The target is the reverse transcriptase zinc-binding domain-containing protein from Mucor plumbeus.

Target sequence: MSIYNSEFYQVNCLFCLQDSETIPHFFFFCPIKSSFWTQLIDEFLWPGTTIQDIQAALTTLNFERISVKPFCPYAPTVILIIAISELWKSHWRFVVDQIPFHPNIVVSATSAALKKRFAEDHLSDFQ

Starting nanobody, numbered sequentially along the chain: DVQLQASGGGSVQAGGSLRLSCVASQNILDTYSMGWYRQVPGSQRERVALIHKDETLYAGSVEGRFTISRDNAKNSIYLQMNNLKPEDSAVYYCRASRYREYWGQGTQVTVSS

This is the structural model for those sequences.
């Protein structure tokens, strides 16, 4: 009869019990983070955009595979950079301040930040 | 798993036309986002045309010249490419995505001056 040594080192995700924490899991594939990205896609991006598309865009800084919904005024780069910033802030507010991570609230914060930046970028167009 | 078979590539003079076809192994056109991408050696694949149900979207460089379409009965999407330019020379790939992506094999398009 063989005896297993279970000396494996695991760093658990703070939000789910099943996965070891990795950079891809932290940002994209933890269920609560996936819920955030799914809602962000539904709000701003072309249907059929996957979380893997977003991961690839952010890791390679090549956004040519990311398309926005018809009549969306925001560039893909701006959407994704602001979105990951809001995700990051909300993650650490949970860790530090015990403020819950709610995907819908993080999407709303992303939308608000996009609106603010869009207004600022276009102030010079209205002389 | 979804299998995609792209065909219809070839050589043509500038100003000419080609029609690409992509056949899916399953009836997926109503639920998957479909599209055509292209790649030249040394570059990343770039978006050419997307279709989801009846909504379409084109890269600016091909708008007005290329038309994406679908035929649900044949589980197929098409790319009609008119007024071809040497810059359109690339390997063209079809893609299907919903929760994950599937790619067809590439088909070469070569446009000579």
């Amino acid at each position: 009869m063989s005896i297993y040594n279970s000396e494996f080192y695991q760093v658990n995700c703070l939000f789910c019990l099943q996965d070891s924490e990795t950079i891809p899991h932290f940002f994209f594939f933890c269920p609560i983070k996936s819920s955030f990205w799914t809602q962000l896609i539904d709000e701003f991006l072309w249907p059929g955009t996957t979380i893997q598309d977003i991961q690839a865009a952010l890791t390679t800084l090549n956004f040519e595979r990311i398309s926005v919904k018809p009549f969306c005024p925001y560039a893909p780069t701006v959407i994704l950079i602001i979105a990951i910033s809001e995700l990051w802030k909300s993650h650490w507010r949970f860790v530090v301040d015990q403020i819950p991570f709610h995907p819908n609230i993080v999407v709303s914060a992303t939308s608000a930040a996009l609106k603010k930046r869009f207004a600022e970028d276009h102030l010079s167009d209205f002389q | 798993d979804v299998q995609l078979q792209a065909s219809g590539g070839g050589s043509v003079q500038a100003g000419g036309s080609l029609r690409l076809s992509c056949v899916a192994s399953q009836n997926i056109l109503d639920t998957y986002s479909m599209g055509w991408y292209r790649q030249v050696p040394g570059s990343q694949r770039e978006r050419v045309a997307l279709i989801h149900k009846d909504e379409t979207l084109y890269a600016g460089s091909v708008e007005g010249r290329f038309t994406i379409s679908r035929d649900n009965a044949k589980n197929s999407i098409y790319l009609q490419m008119n007024n071809l330019k040497p810059e359109d020379s690339a390997v063209y790939y079809c893609r299907a995505s919903r929760y994950r992506e599937y790619w067809g094999q590439g088909t070469q398009v070569t446009v000579s001056s």

All structures here are predictions, and every binding outcome is computed from them rather than measured.

If the binder undergoes E101→Q in CDR3, its complex with the target is predicted to form about as readily. E101 makes a salt bridge with the target's R65 but also sits near the like charge of the target's D53. Glutamine removes the charge and keeps a hydrogen bond to R65, so the lost attraction and the relieved repulsion may roughly cancel. The starting design remains the parent sequence.

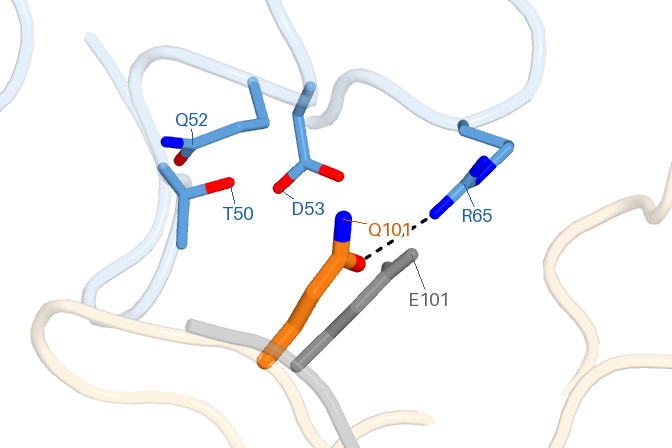
E101→Q with target residues T50, Q52, D53 and R65; in the close-ups, the old side chain is gray, the new one orange and the target's residues blue. Throughout, dashed lines are the polar contacts of just the one model drawn; only those that persist from model to model count as bonds in the text.

Predicted binding, given L50→M and E55→I together in CDR2, drops. Both original side chains rest against the target's W46, and the variant has no reliable placement on the target. The fit around this tryptophan may be sensitive to shape, but the loss cannot be assigned to either mutation alone. Neither is kept.

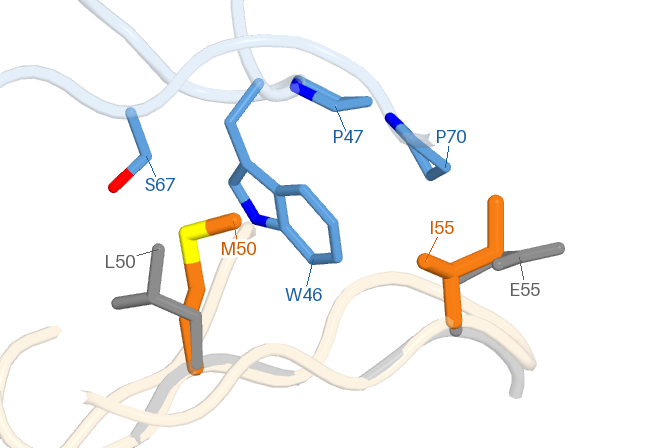
L50→M and E55→I, overlaid on the parent's pose, with target residues W46, P47, S67 and P70.

The Y99→W variant's predicted affinity for the target decreases. Y99, in CDR3, only grazes the target's T50, and with the larger indole ring the model finds no convincing complex. So faint an original contact does little to explain the loss. The parent sequence keeps its tyrosine.

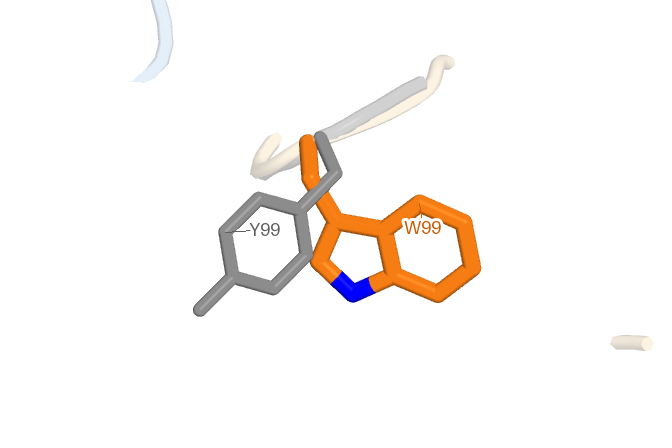
Y99→W, overlaid on the parent's pose, with no target residue near enough to be drawn.

If the binder undergoes R95→Y in CDR3, the complex is expected to form less readily. R95 forms a salt bridge with the target's D53, while lying close to the target's positively charged R65. Tyrosine would remove both the attraction and the repulsion, and the variant's position becomes uncertain. This suggests that the salt bridge is worth more than the repulsion costs, and R95 stays.

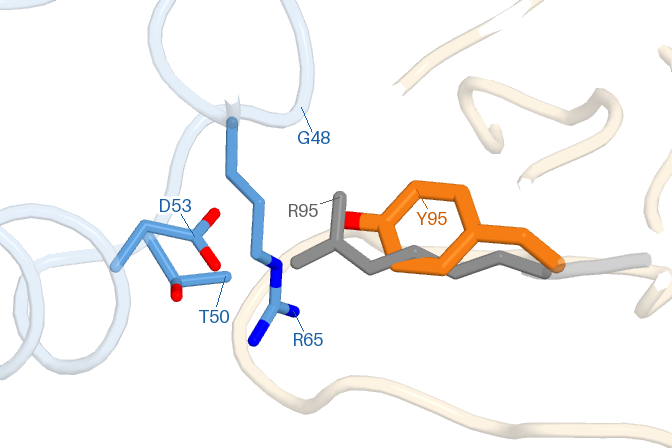
R95→Y, overlaid on the parent's pose, with target residues G48, T50, D53 and R65.

Modelled binding, given H52→N in CDR2, falls. The histidine ring lies against the target's W46 and P47, whereas the asparagine variant cannot be placed with confidence. Asparagine can mimic some of histidine's hydrogen bonding but offers less flat surface, which is probably what a tryptophan and a proline need from a partner. The mutation is dropped.

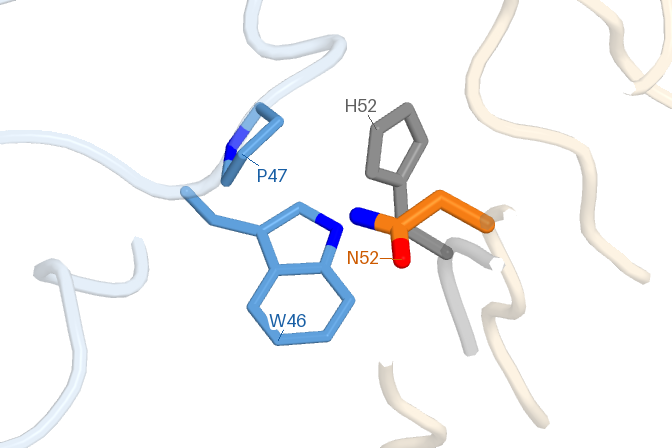
H52→N with target residues W46 and P47.

The variant carrying E55→R and Y99→S has a predicted affinity about equal to the parent's. At binder position 55, contact shifts from the target's W46 to its P70, and S99 brushes the target's T50 just as the tyrosine did. Neither the negative charge at 55 nor the ring at 99 appears essential, although the two mutations could be offsetting each other. The parent sequence is unchanged.

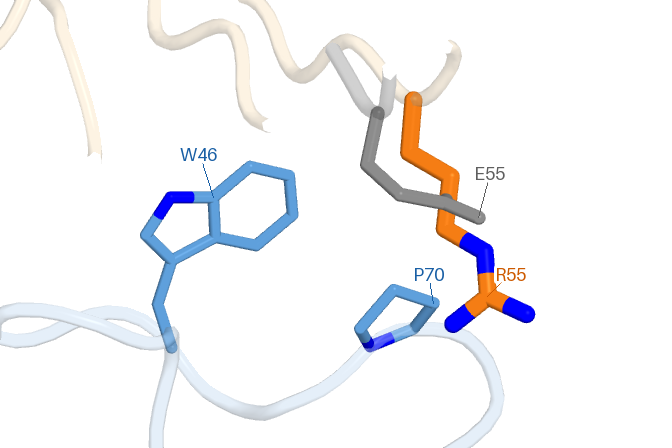
E55→R with target residues W46 and P70.

If the binder undergoes E55→L alone, the complex is predicted to form less readily. The glutamate lies against the target's W46, and with leucine no dependable binding arrangement emerges. A hydrophobic residue might seem a natural neighbor for tryptophan, but leucine is shorter and branches closer to the backbone, which may fit this spot poorly. E55 is retained.

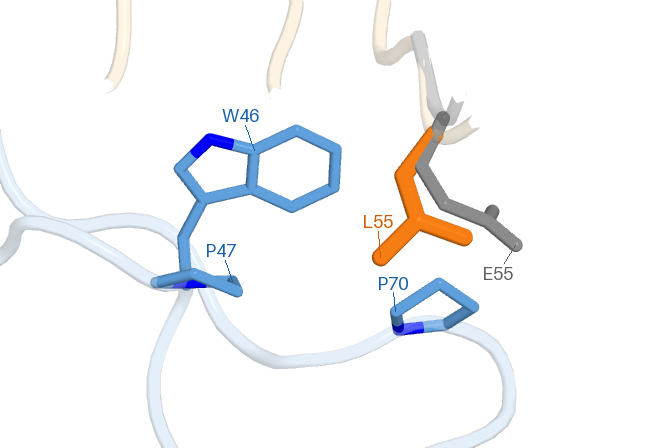
E55→L with target residues W46, P47 and P70.

Predicted binding, given Y99→R, rises. Where tyrosine merely skims the target's T50, arginine makes a salt bridge with D42 on a target helix. Its length and positive charge let it use an acidic partner that the aromatic ring leaves unpaired, which likely accounts for the gain. This variant becomes the parent sequence.

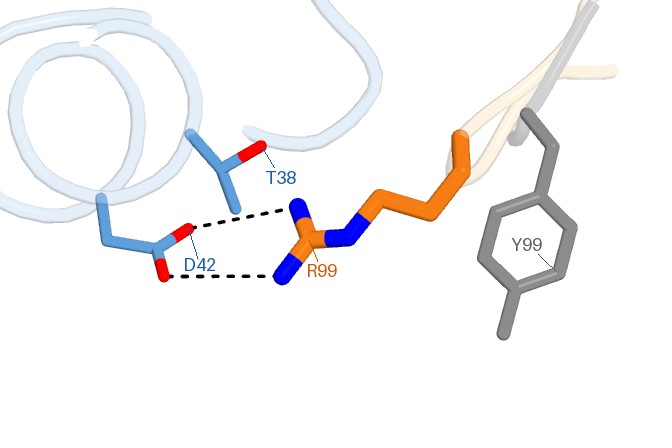
Y99→R with target residues T38 and D42.

The R95→I variant's computed affinity decreases sharply. Isoleucine cannot reproduce the arginine's salt bridge to the target's D53, and the binder no longer settles into a trustworthy pose. A short hydrocarbon side chain seems ill suited to this charged patch, even with R99 available to pair with the target's D42. The parent sequence keeps R95.

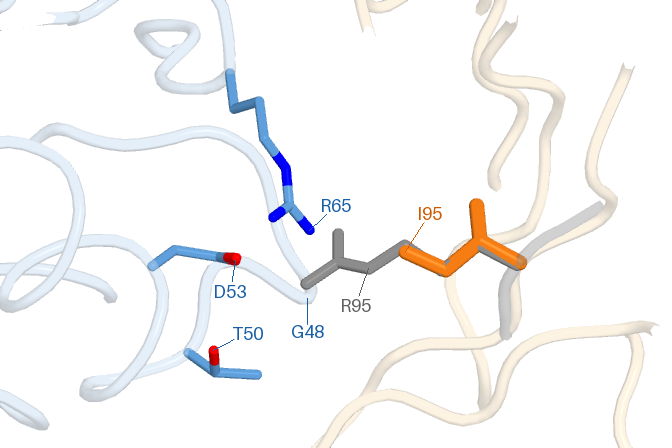
R95→I, overlaid on the parent's pose, with target residues G48, T50, D53 and R65.

If the binder undergoes H52→Y and L57→D, both in CDR2, the complex is expected to form more readily. Y52 covers the target's W46 and P47, as histidine did, with a larger ring. D57 preserves the leucine's contact with W46 and adds a hydrogen bond to the target's S67. Meanwhile, the binder's framework residue R47 gives up its own hydrogen bond to S67 and simply rests against it. The broader ring, the new polar contact or both could be responsible, and the two mutations enter the parent sequence together.

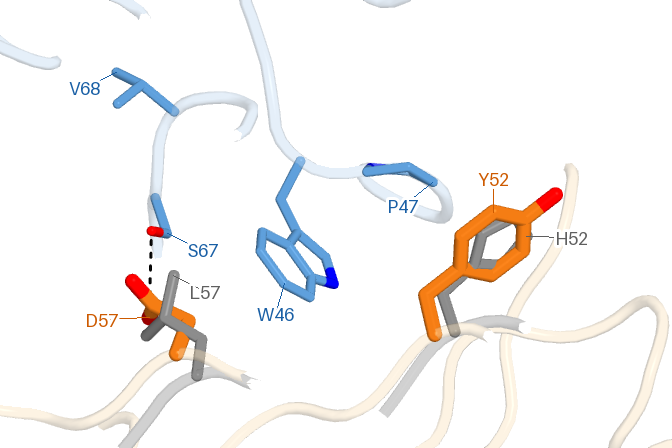
H52→Y and L57→D with target residues W46, P47, S67 and V68.

Modelled binding, given D57→R in CDR2 and R98→Q in CDR3, drops steeply. R57 still touches the target's W46 but has no hydrogen bond to S67, which bonds to the binder's R47 again. Q98 lightly touches the target's G48 and T49, where arginine grazed only G48, and the salt bridge from the binder's E101 to the target's R65 disappears. Putting a long positive side chain in place of a short negative one at 57 is a plausible cause, but its effect cannot be separated from that at 98. Both mutations are discarded.

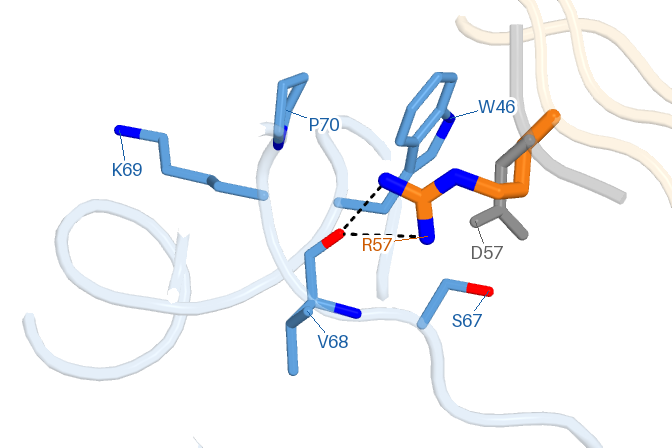
D57→R with target residues W46, S67, V68, K69 and P70.

The S33→D variant's predicted affinity decreases greatly. This small CDR1 serine makes hydrogen bonds to the target's W46 and to the backbone of P47, and with aspartate the model cannot locate the binder reliably. A carboxylate is bulkier than a hydroxyl and normally cannot donate a hydrogen bond, so it is probably a poor match for the backbone carbonyl of a proline. S33 stays.

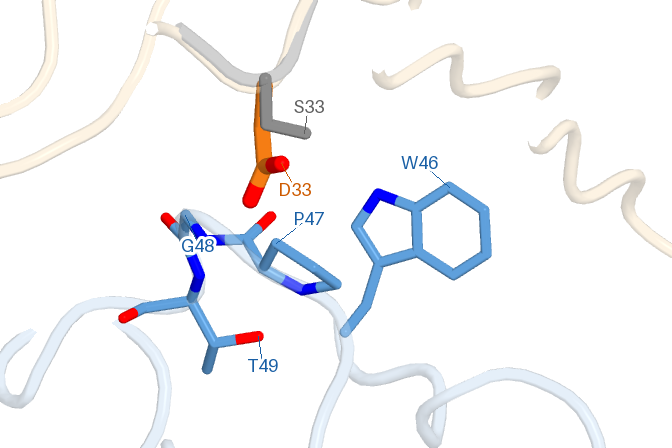
S33→D, overlaid on the parent's pose, with target residues W46, P47, G48 and T49.

If the binder undergoes R95→H, the complex is predicted to form far less readily. Histidine is shorter than arginine and mostly uncharged at neutral pH, making it a weak stand-in for the salt bridge to the target's D53. As with tyrosine and isoleucine, no credible pose results. Together these variants suggest that position 95 needs both reach and positive charge, and the arginine remains.

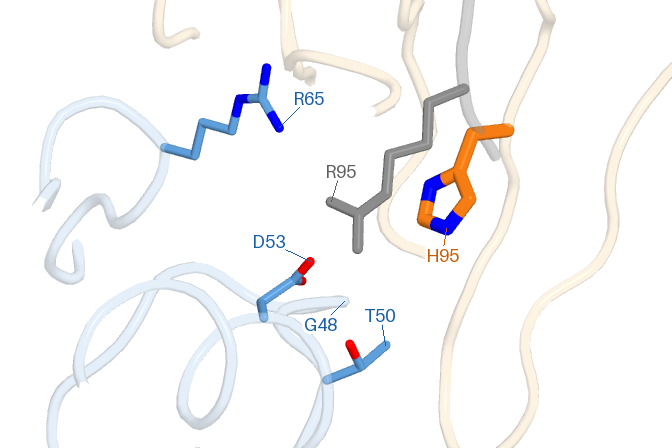
R95→H with target residues G48, T50, D53 and R65.

Computed binding, given the reversion R99→Y, declines. The salt bridge to the target's D42 is lost, and the tyrosine returns to its glancing contact with T50. Arginine is thus favored with either version of CDR2, which supports the inference that the charge pair itself helps. The parent sequence keeps R99.

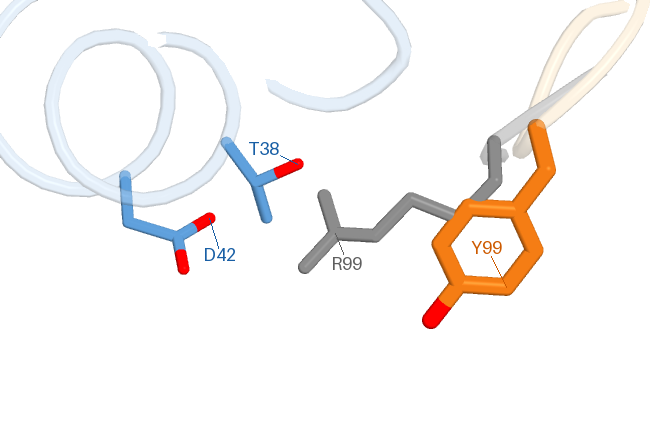
R99→Y with target residues T38 and D42.

The D57→T variant's expected affinity decreases. Threonine maintains contact with the target's W46 but, despite its hydroxyl, makes no hydrogen bond to S67. The binder's R47 takes over that bond, apparently without making up the loss. This single mutation shows that the predictions prefer aspartate to threonine here, perhaps because its carboxylate is better placed to accept a bond from S67. D57 is retained.

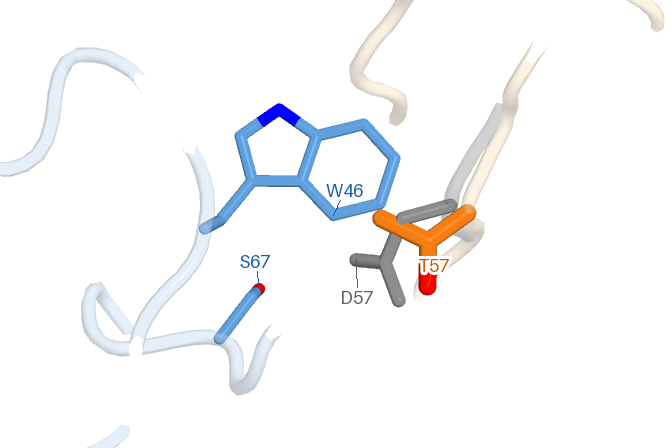
D57→T with target residues W46 and S67.

If the binder undergoes E55→M, the complex is predicted to form about as readily. In the current parent, E55 lies against the target's W46 and P70, and methionine does the same, while the binder's R47 gains a hydrogen bond to the backbone of the target's E64. Glutamate, arginine and methionine all appear in tolerated variants, whereas leucine and isoleucine do not, so a long, flexible side chain may matter more than charge. With no clear gain, the parent sequence keeps E55.

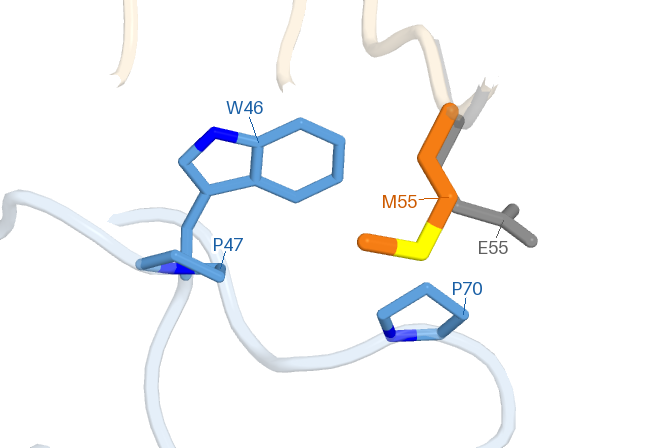
E55→M with target residues W46, P47 and P70.

Predicted binding, given E101→S, rises. Serine gives up the salt bridge to the target's R65, escapes the repulsion from D53 and makes only faint contact with T50. Charge removal may not be the whole explanation, since glutamine also removed the charge and brought no gain. Serine's smaller size could matter, as could the mutations the parent has acquired since then, and the contacts do not settle the question. E101→S is carried forward.

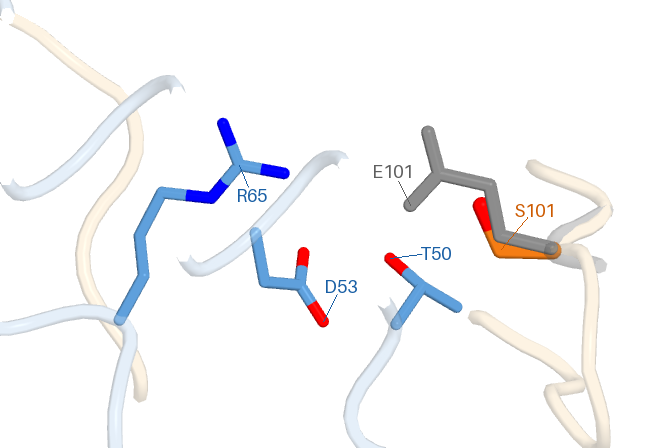
E101→S with target residues T50, D53 and R65.

The best design overall combines H52→Y, L57→D, Y99→R and E101→S. Its predicted binding is far better than that of the starting nanobody, and its interface is modelled with moderate confidence.

Final sequence: DVQLQASGGGSVQAGGSLRLSCVASQNILDTYSMGWYRQVPGSQRERVALIYKDETDYAGSVEGRFTISRDNAKNSIYLQMNNLKPEDSAVYYCRASRRRSYWGQGTQVTVSS

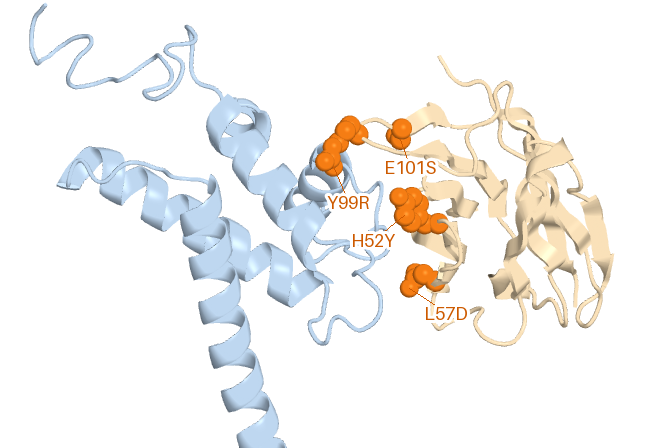
The final complex, with the target in pale blue, the binder in pale orange and the side chains that differ from the start as orange spheres.

The predictions favor a binder that surrounds the target's W46, P47 and G48 loop. Binder residues L50, Y52, E55 and D57 all lie against W46, while S33 and S97 make hydrogen bonds to the loop's backbone. The preferred side chains are a small hydroxyl at 33, a ring at 52, a long flexible chain at 55 and an aspartate at 57 to bond with the target's S67. The binder's framework adds contacts from Q44 to the target's T60 and from R47 to its E64 and S67, although these positions remain untested.

In CDR3, the predictions favor arginines at 95 and 99, paired with the target's D53 and D42 respectively, and a small neutral serine at 101. They argue most strongly against replacing R95, putting aspartate at 33, or combining arginine at 57 with glutamine at 98. Asparagine at 52, leucine at 55, the pairing of methionine at 50 with isoleucine at 55, threonine at 57 and large aromatic residues at 99 are also predicted to weaken binding and are best avoided.